Side-chain swaps in a minibinder against a flavodoxin family protein

The target is a flavodoxin family protein from Eubacteriales.

Target sequence: MEKLVIYYSQAYENTKTIAEMIQKEKATDIARIDTVEPYRGSYNEIVDQGQDEVQRNVQPAIKKLDVSIRDYDTIFIGTPTWWYTMAPAVSTFISKQNWNGKKVIIFQTHEGWPGHALDDMKEMCKGAQVIGEKAIQFDSTGGDTMITPVDEIKQWISKF

Starting binder sequence: MTELEKFKKMNKEEKKEYVKKLAKKMAKREILTEEEREVLKQYLQEYAEENIDPEIFQKYFGIQ

Every binding outcome here rests on the assessment of a predicted structure, so structures and outcomes alike are computed, not measured.

The first step makes three swaps in the binder: L32->D, R37->Y and I63->V. Loop residue L32 has a backbone hydrogen bond to target Q55, and R37 in helix 3 bonds to target Q51 and forms a salt bridge with D52. In the tail, I63 lies against target Y43, I46, V47 and W82. The calculation strongly disfavors the variant, and the starting design remains the parent sequence. No reliable bound arrangement emerges, so contacts cannot show which swap is responsible.

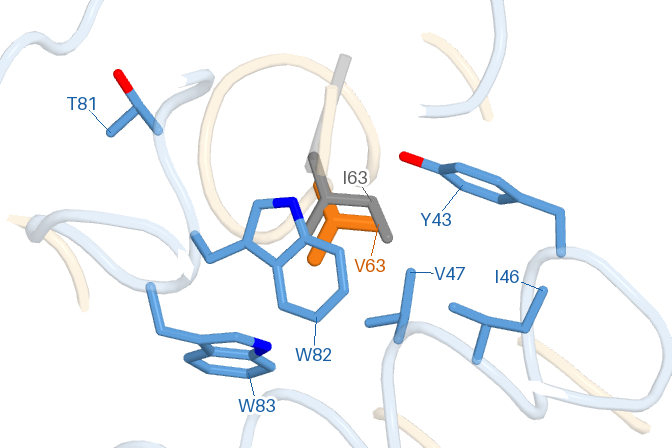
I63->V beside target Y43, I46, V47 and W82, with the old side chain in gray, the new one in orange and target residues in blue. Dashes in these pictures mark polar contacts in a single prediction; a bond that most other predictions lack is treated as absent in the text.

The next swap, I31->T, alters a binder loop residue that rests on target Q55. Predicted affinity is higher, and T31 enters the parent sequence. Threonine keeps the contact, while nearby binder R29 gains a salt bridge to target E123. A small polar side chain may suit this loop, though its own contacts offer no explanation.

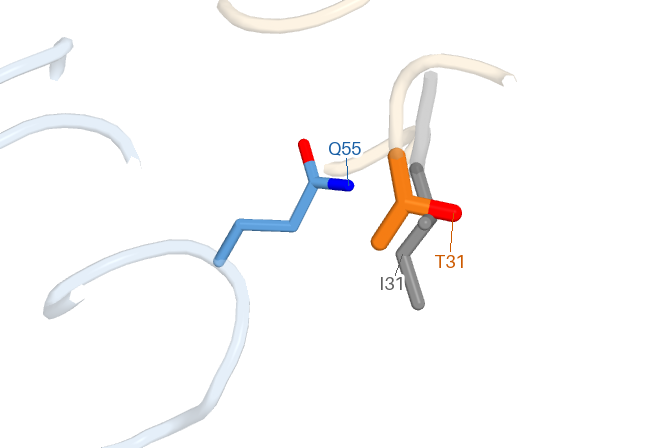
I31->T next to target Q55.

In helix 2, A23->V enlarges a side chain that touches target Y84. This variant scores below the parent sequence and is dropped. Valine reaches target W113 as well as Y84, and contacts shift along binder helices 3 and 4. Its branched side chain, less suited to a helix than alanine, may nudge the binder out of position.

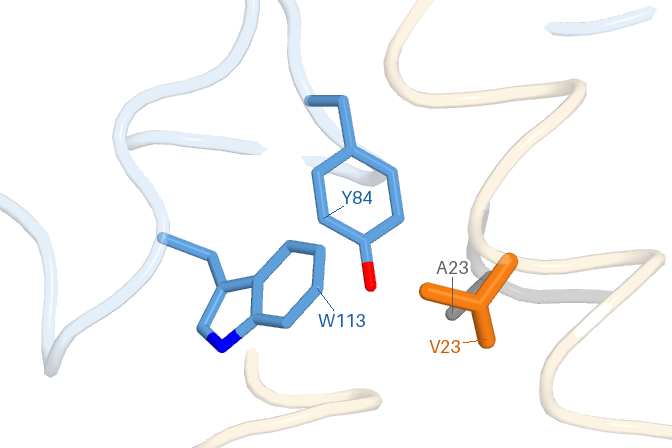
A23->V near target Y84 and W113.

Q58->H and Q64->N come together. Binder Q58, in helix 4, hydrogen bonds to target Y43 and lies along the S140 to G142 loop. The terminal Q64 touches target A11, Y12, Y43 and E111, with backbone bonds to T109 and E111. The pair is computed to be favorable, and both swaps are kept. H58 now hydrogen bonds to target E111, and N64 adds bonds to target Y43 and E111. This richer polar network probably helps, although neither swap can be credited alone.

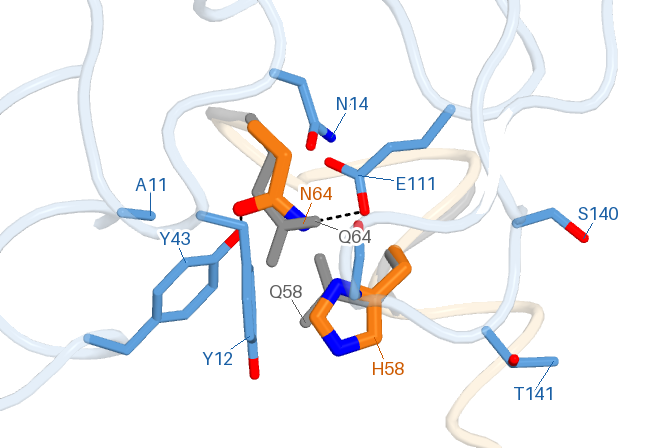
Q58->H and Q64->N among target residues including Y12, Y43, E111 and T141.

The following step combines R29->H, F61->Y and N64->Y. Binder loop residue R29 leans on target H116 and pairs with D120, F61 in helix 4 meets target W83, and N64 bonds to target Y43 and E111. Predicted affinity is much lower, and the parent sequence stands. H29 bonds to target H116 but lacks the salt bridge, and Y61 still meets target W83. Y64 loses the bonds to target Y43 and E111, and binder H58 also lets go of E111. Both lost charge and a crowded tail are plausible causes.

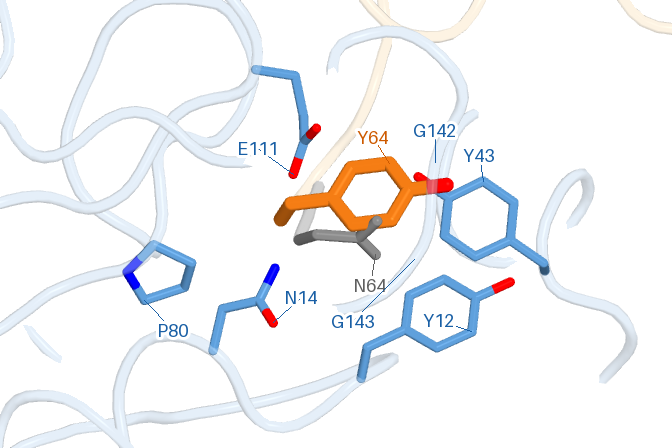
N64->Y with target Y12, Y43, E111 and G142.

R29->Q, R37->N and L44->N put amides at three binder positions. R29 pairs with target D120, R37 engages target Q51 and D52, and L44 in helix 3 covers target V47 and D48. The combination scores far below the parent sequence and is set aside. All three amides hydrogen bond to the target, but the D120 salt bridge disappears and binder T31 and L32 leave target Q55. The new bonds seem a poor exchange for those contacts.

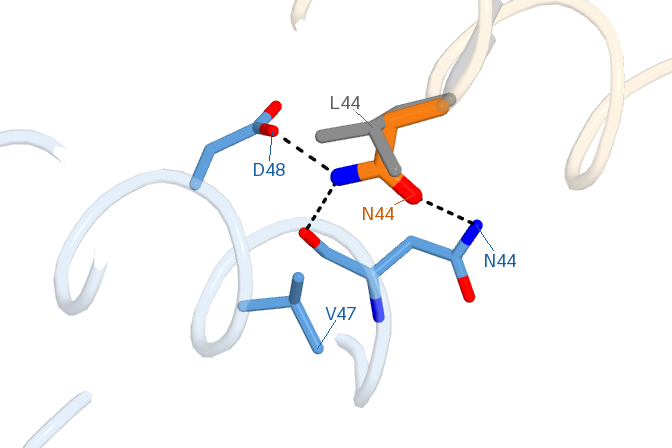
Binder swap L44->N opposite target N44, V47 and D48.

I56->V shortens a helix 4 residue that has no consistent contact with the target. Predicted affinity is essentially unchanged, and I56 stays. Valine finds no steady partner either, which is presumably why the swap matters so little.

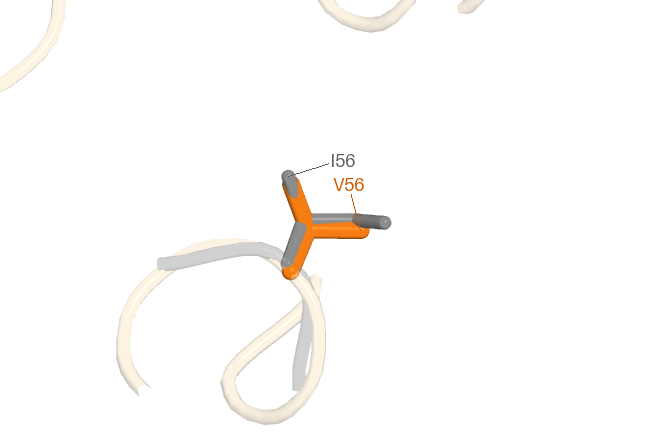
I56->V, with no target residue near enough to draw.

R37->P replaces the helix 3 arginine that bonds to target Q51 and lies against D52. It is computed to be highly unfavorable and is not kept. Proline makes no lasting target contact, binder M26 loses target Q51, and binder T31 and L32 lose target Q55. Proline lacks both the reach of arginine and a backbone hydrogen bond donor, so it probably removes an anchor and distorts the helix.

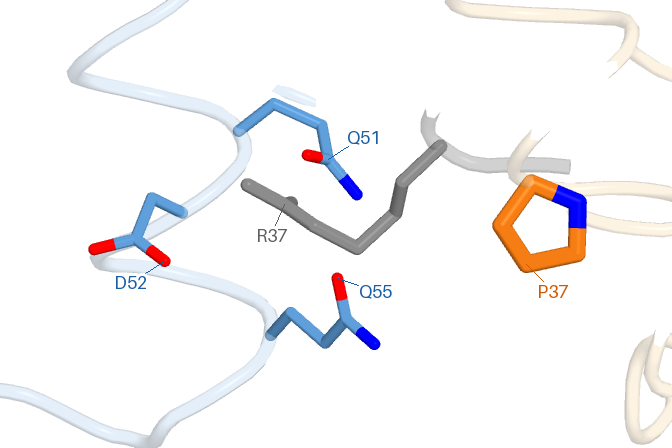
R37->P facing target Q51, D52 and Q55.

The next step pairs R29->G with A48->E. Binder R29 contacts target H116 and D120, while A48 in helix 3 touches target N44. The calculation heavily disfavors the pair, leaving the parent sequence as it is. G29 only grazes target H116, and E48 only brushes target S42 and N44. The missing salt bridge is a likely cost, though glutamate may contribute.

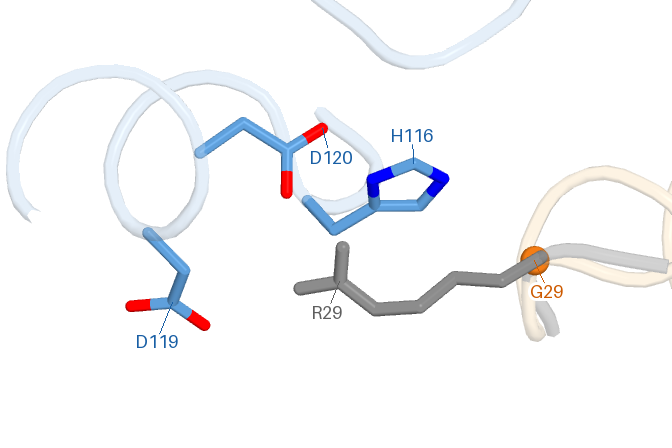
R29->G near target H116, D119 and D120.

M26->L and A27->N alter neighbors in helix 2. M26 sits against target Q51, W83 and Y84, and A27 against target Y84 and W113. The variant scores about level with the parent sequence, which is retained. L26 gives up target Q51, but both new residues keep their aromatic partners, which may account for the tolerance.

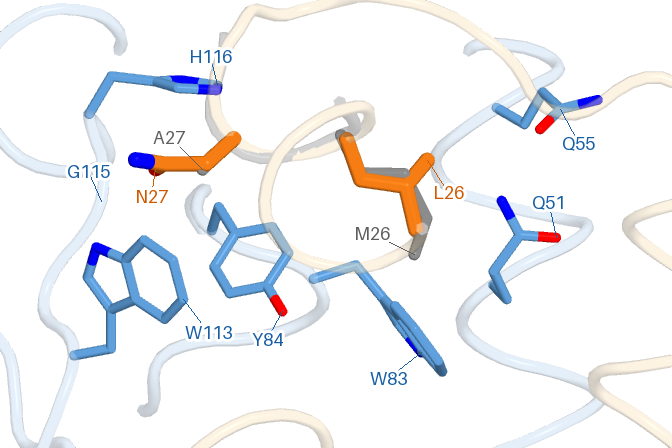
M26->L and A27->N with target Q51, W83, Y84 and W113.

A23->Y, R29->A and L32->I follow. Binder A23 is at the fringe of target Y84 and W113, R29 pairs with target D120, and L32 has its backbone bond to target Q55. Predicted affinity is far lower, and none is carried forward. The binder cannot be placed with confidence. Excess bulk at 23 and lost charge at 29 would fit earlier steps, but both remain conjecture.

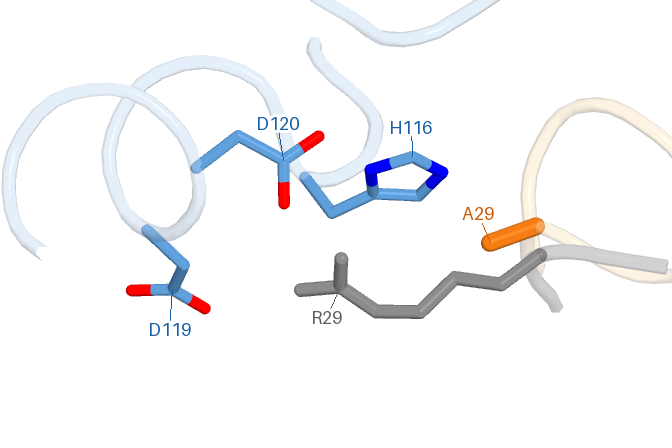
R29->A, laid onto the earlier design's pose, beside target H116, D119 and D120.

T31->I restores the original residue where the binder loop touches target Q55. The calculation shows no clear preference, so T31 stays. Isoleucine makes the same contact. The earlier advantage of threonine may therefore depend on the surrounding sequence, and it is weak ground for a general rule.

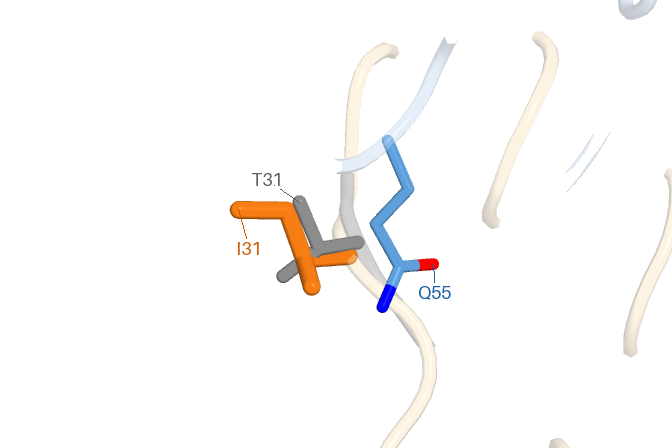
T31->I alongside target Q55.

Another step joins R29->M, R37->E and F57->L. Binder R29 engages target H116 and D120, R37 engages target Q51 and D52, and F57 in helix 4 rests on target Y43 and N44. The set is computed to be very unfavorable and is discarded. There is no dependable model of the complex to inspect. Methionine cannot form a salt bridge, however, and glutamate could be repelled by target D48 and D52.

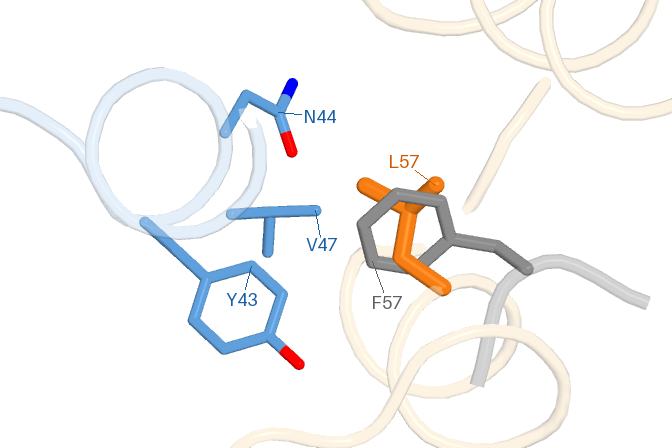
F57->L near target Y43, N44 and V47.

R37->N and L40->M both fall in helix 3, where R37 contacts target Q51 and D52, and L40 contacts target Q51 and W83. Predicted affinity is lower, and the parent sequence is unchanged. N37 bonds to target Q51 and Q55, and M40 keeps the partners of leucine. Yet binder M26 again loses target Q51, and binder T31 and L32 lose target Q55. The recurrence suggests that the long arginine helps hold this region in register.

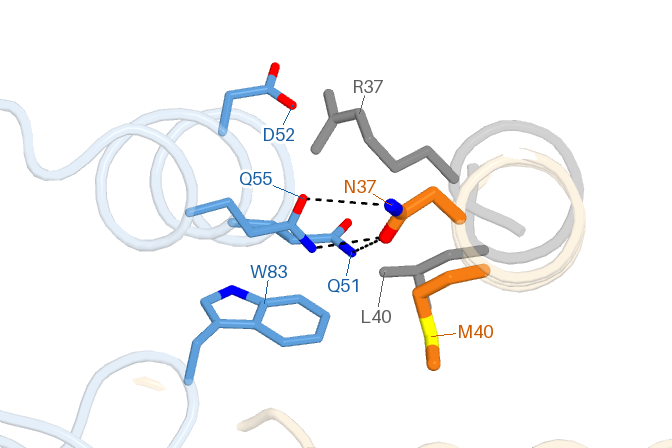
R37->N and L40->M with target Q51, D52, Q55 and W83.

A27->N, L44->Y and I63->V span the binder. A27 touches target Y84 and W113, L44 covers target V47 and D48, and I63 lies against target Y43, I46, V47 and W82. The calculation favors the combination, and all three join the parent sequence. N27 adds a backbone hydrogen bond to target H116, and Y44 extends its packing to target N44. V63 gives up target I46 and a backbone bond to E111, while binder M26 gains target V54 and Q55. The helices may seat more closely, but no single swap can claim the gain.

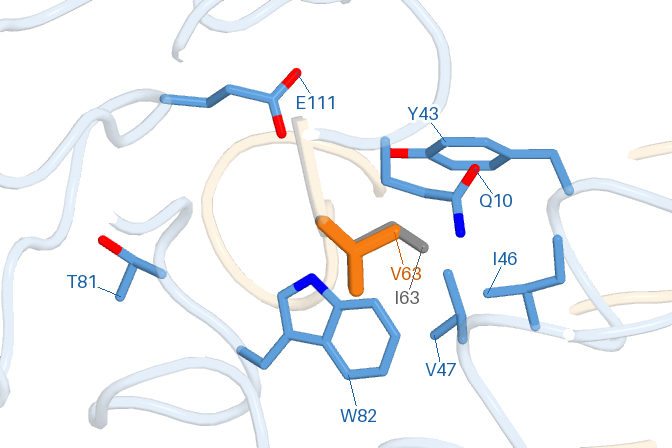
I63->V among target Y43, I46, V47, W82 and E111.

L40->P is then tried with V63->I. Binder L40 touches target W83, and V63 touches target Y43, V47 and W82. The pair scores far below the parent sequence and is rejected. P40 still meets target W83 and I63 regains target I46, but binder M26 loses target Q51, V54 and Q55. Since earlier parent sequences accommodate I63, a proline within helix 3 is the likelier cause.

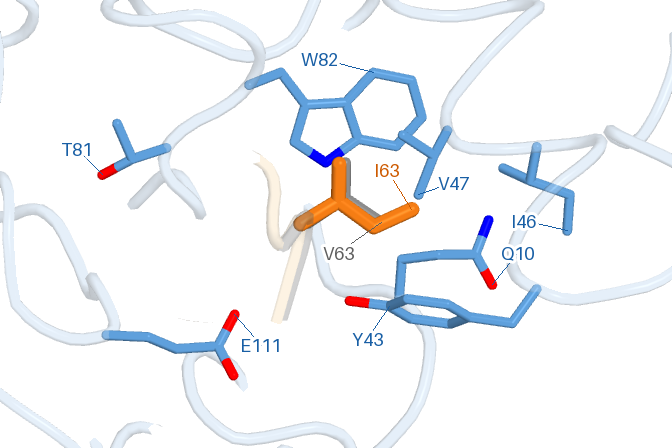
V63->I among target Y43, I46, V47, W82 and E111.

The next swaps are M26->I, R29->V and K59->Q. Binder M26 spans target Q51, V54, Q55, W83 and Y84, R29 holds target H116 and D120, and K59 in helix 4 touches target G112. The variant is strongly disfavored by the calculation and goes no further. Its placement is too uncertain to give contacts, although valine necessarily forfeits the salt bridge.

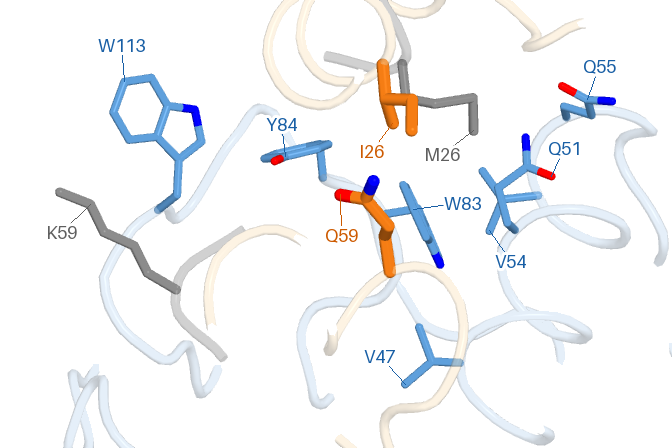
M26->I and K59->Q, laid onto the earlier design's pose, with target residues including Q51, W83, Y84 and W113.

R29->G is combined with F57->Y. Binder R29 bonds to target H116 and D120, and F57 rests on target Y43 and N44. Predicted affinity is much lower, so neither swap is adopted. Y57 keeps its packing and adds a hydrogen bond to target N44, whereas G29 scarcely reaches target H116 and helix 2 sheds contacts. Loss of the arginine is again the more plausible explanation.

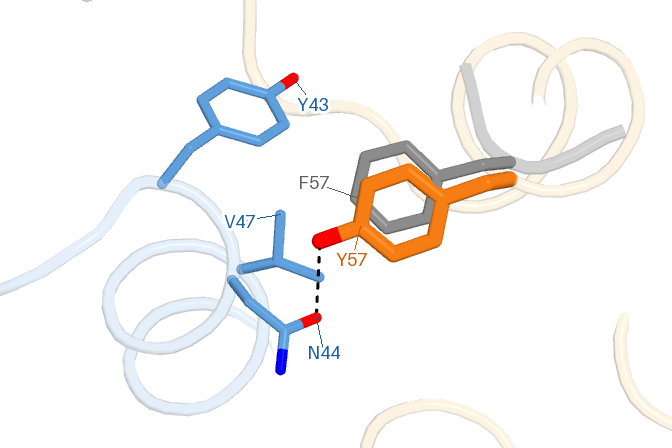
F57->Y beside target Y43, N44 and V47.

The best design overall carries A27->N, I31->T, L44->Y, Q58->H, I63->V and Q64->N. It scores far above the starting design, and its interface is predicted with confidence.

Final binder sequence: MTELEKFKKMNKEEKKEYVKKLAKKMNKRETLTEEEREVLKQYYQEYAEENIDPEIFHKYFGVN

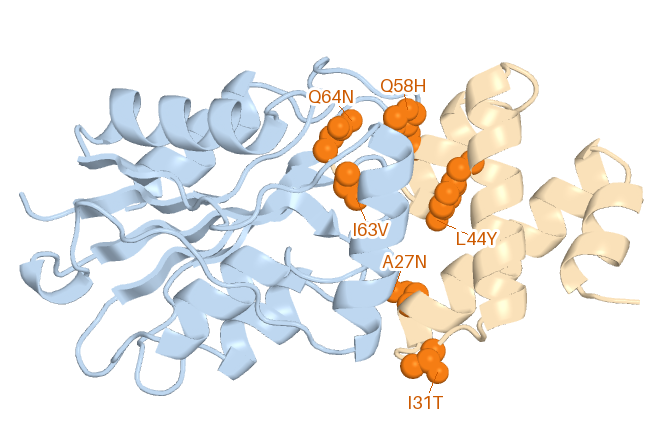
The whole final complex, with the target in pale blue, the binder in pale orange and side chains that differ from the start as orange spheres.

Against this target, the predictions favor long, positively charged side chains at binder positions 29 and 37. R29 engages target H116 and D120, and R37 engages target D48, Q51 and D52. Every variant lacking either arginine is disfavored, though only R37->P tests such a loss alone.

The favored design covers target W83, Y84 and W113 with a largely nonpolar surface made of binder A23, M26, N27, L40 and F61. Alanine is preferred to valine at 23, while leucine at 26 is tolerated alongside N27. Binder Y44 and F57 lay aromatic rings on the target helix bearing Y43 to D48, and valine or isoleucine at 63 fits against target Y43, V47 and W82. Near target E111 and Y43, the predictions favor compact hydrogen-bonding residues, represented by binder H58 and N64 as a pair. Binder positions 31 and 56 appear more forgiving.

The predictions argue against proline in helix 3, against shortening or neutralizing either arginine and, less certainly, against a bulky ring at binder position 64. Several disfavored variants gain hydrogen bonds or packing, so a new contact is most promising when the existing salt bridges and the hold on target Q51 and Q55 survive with it.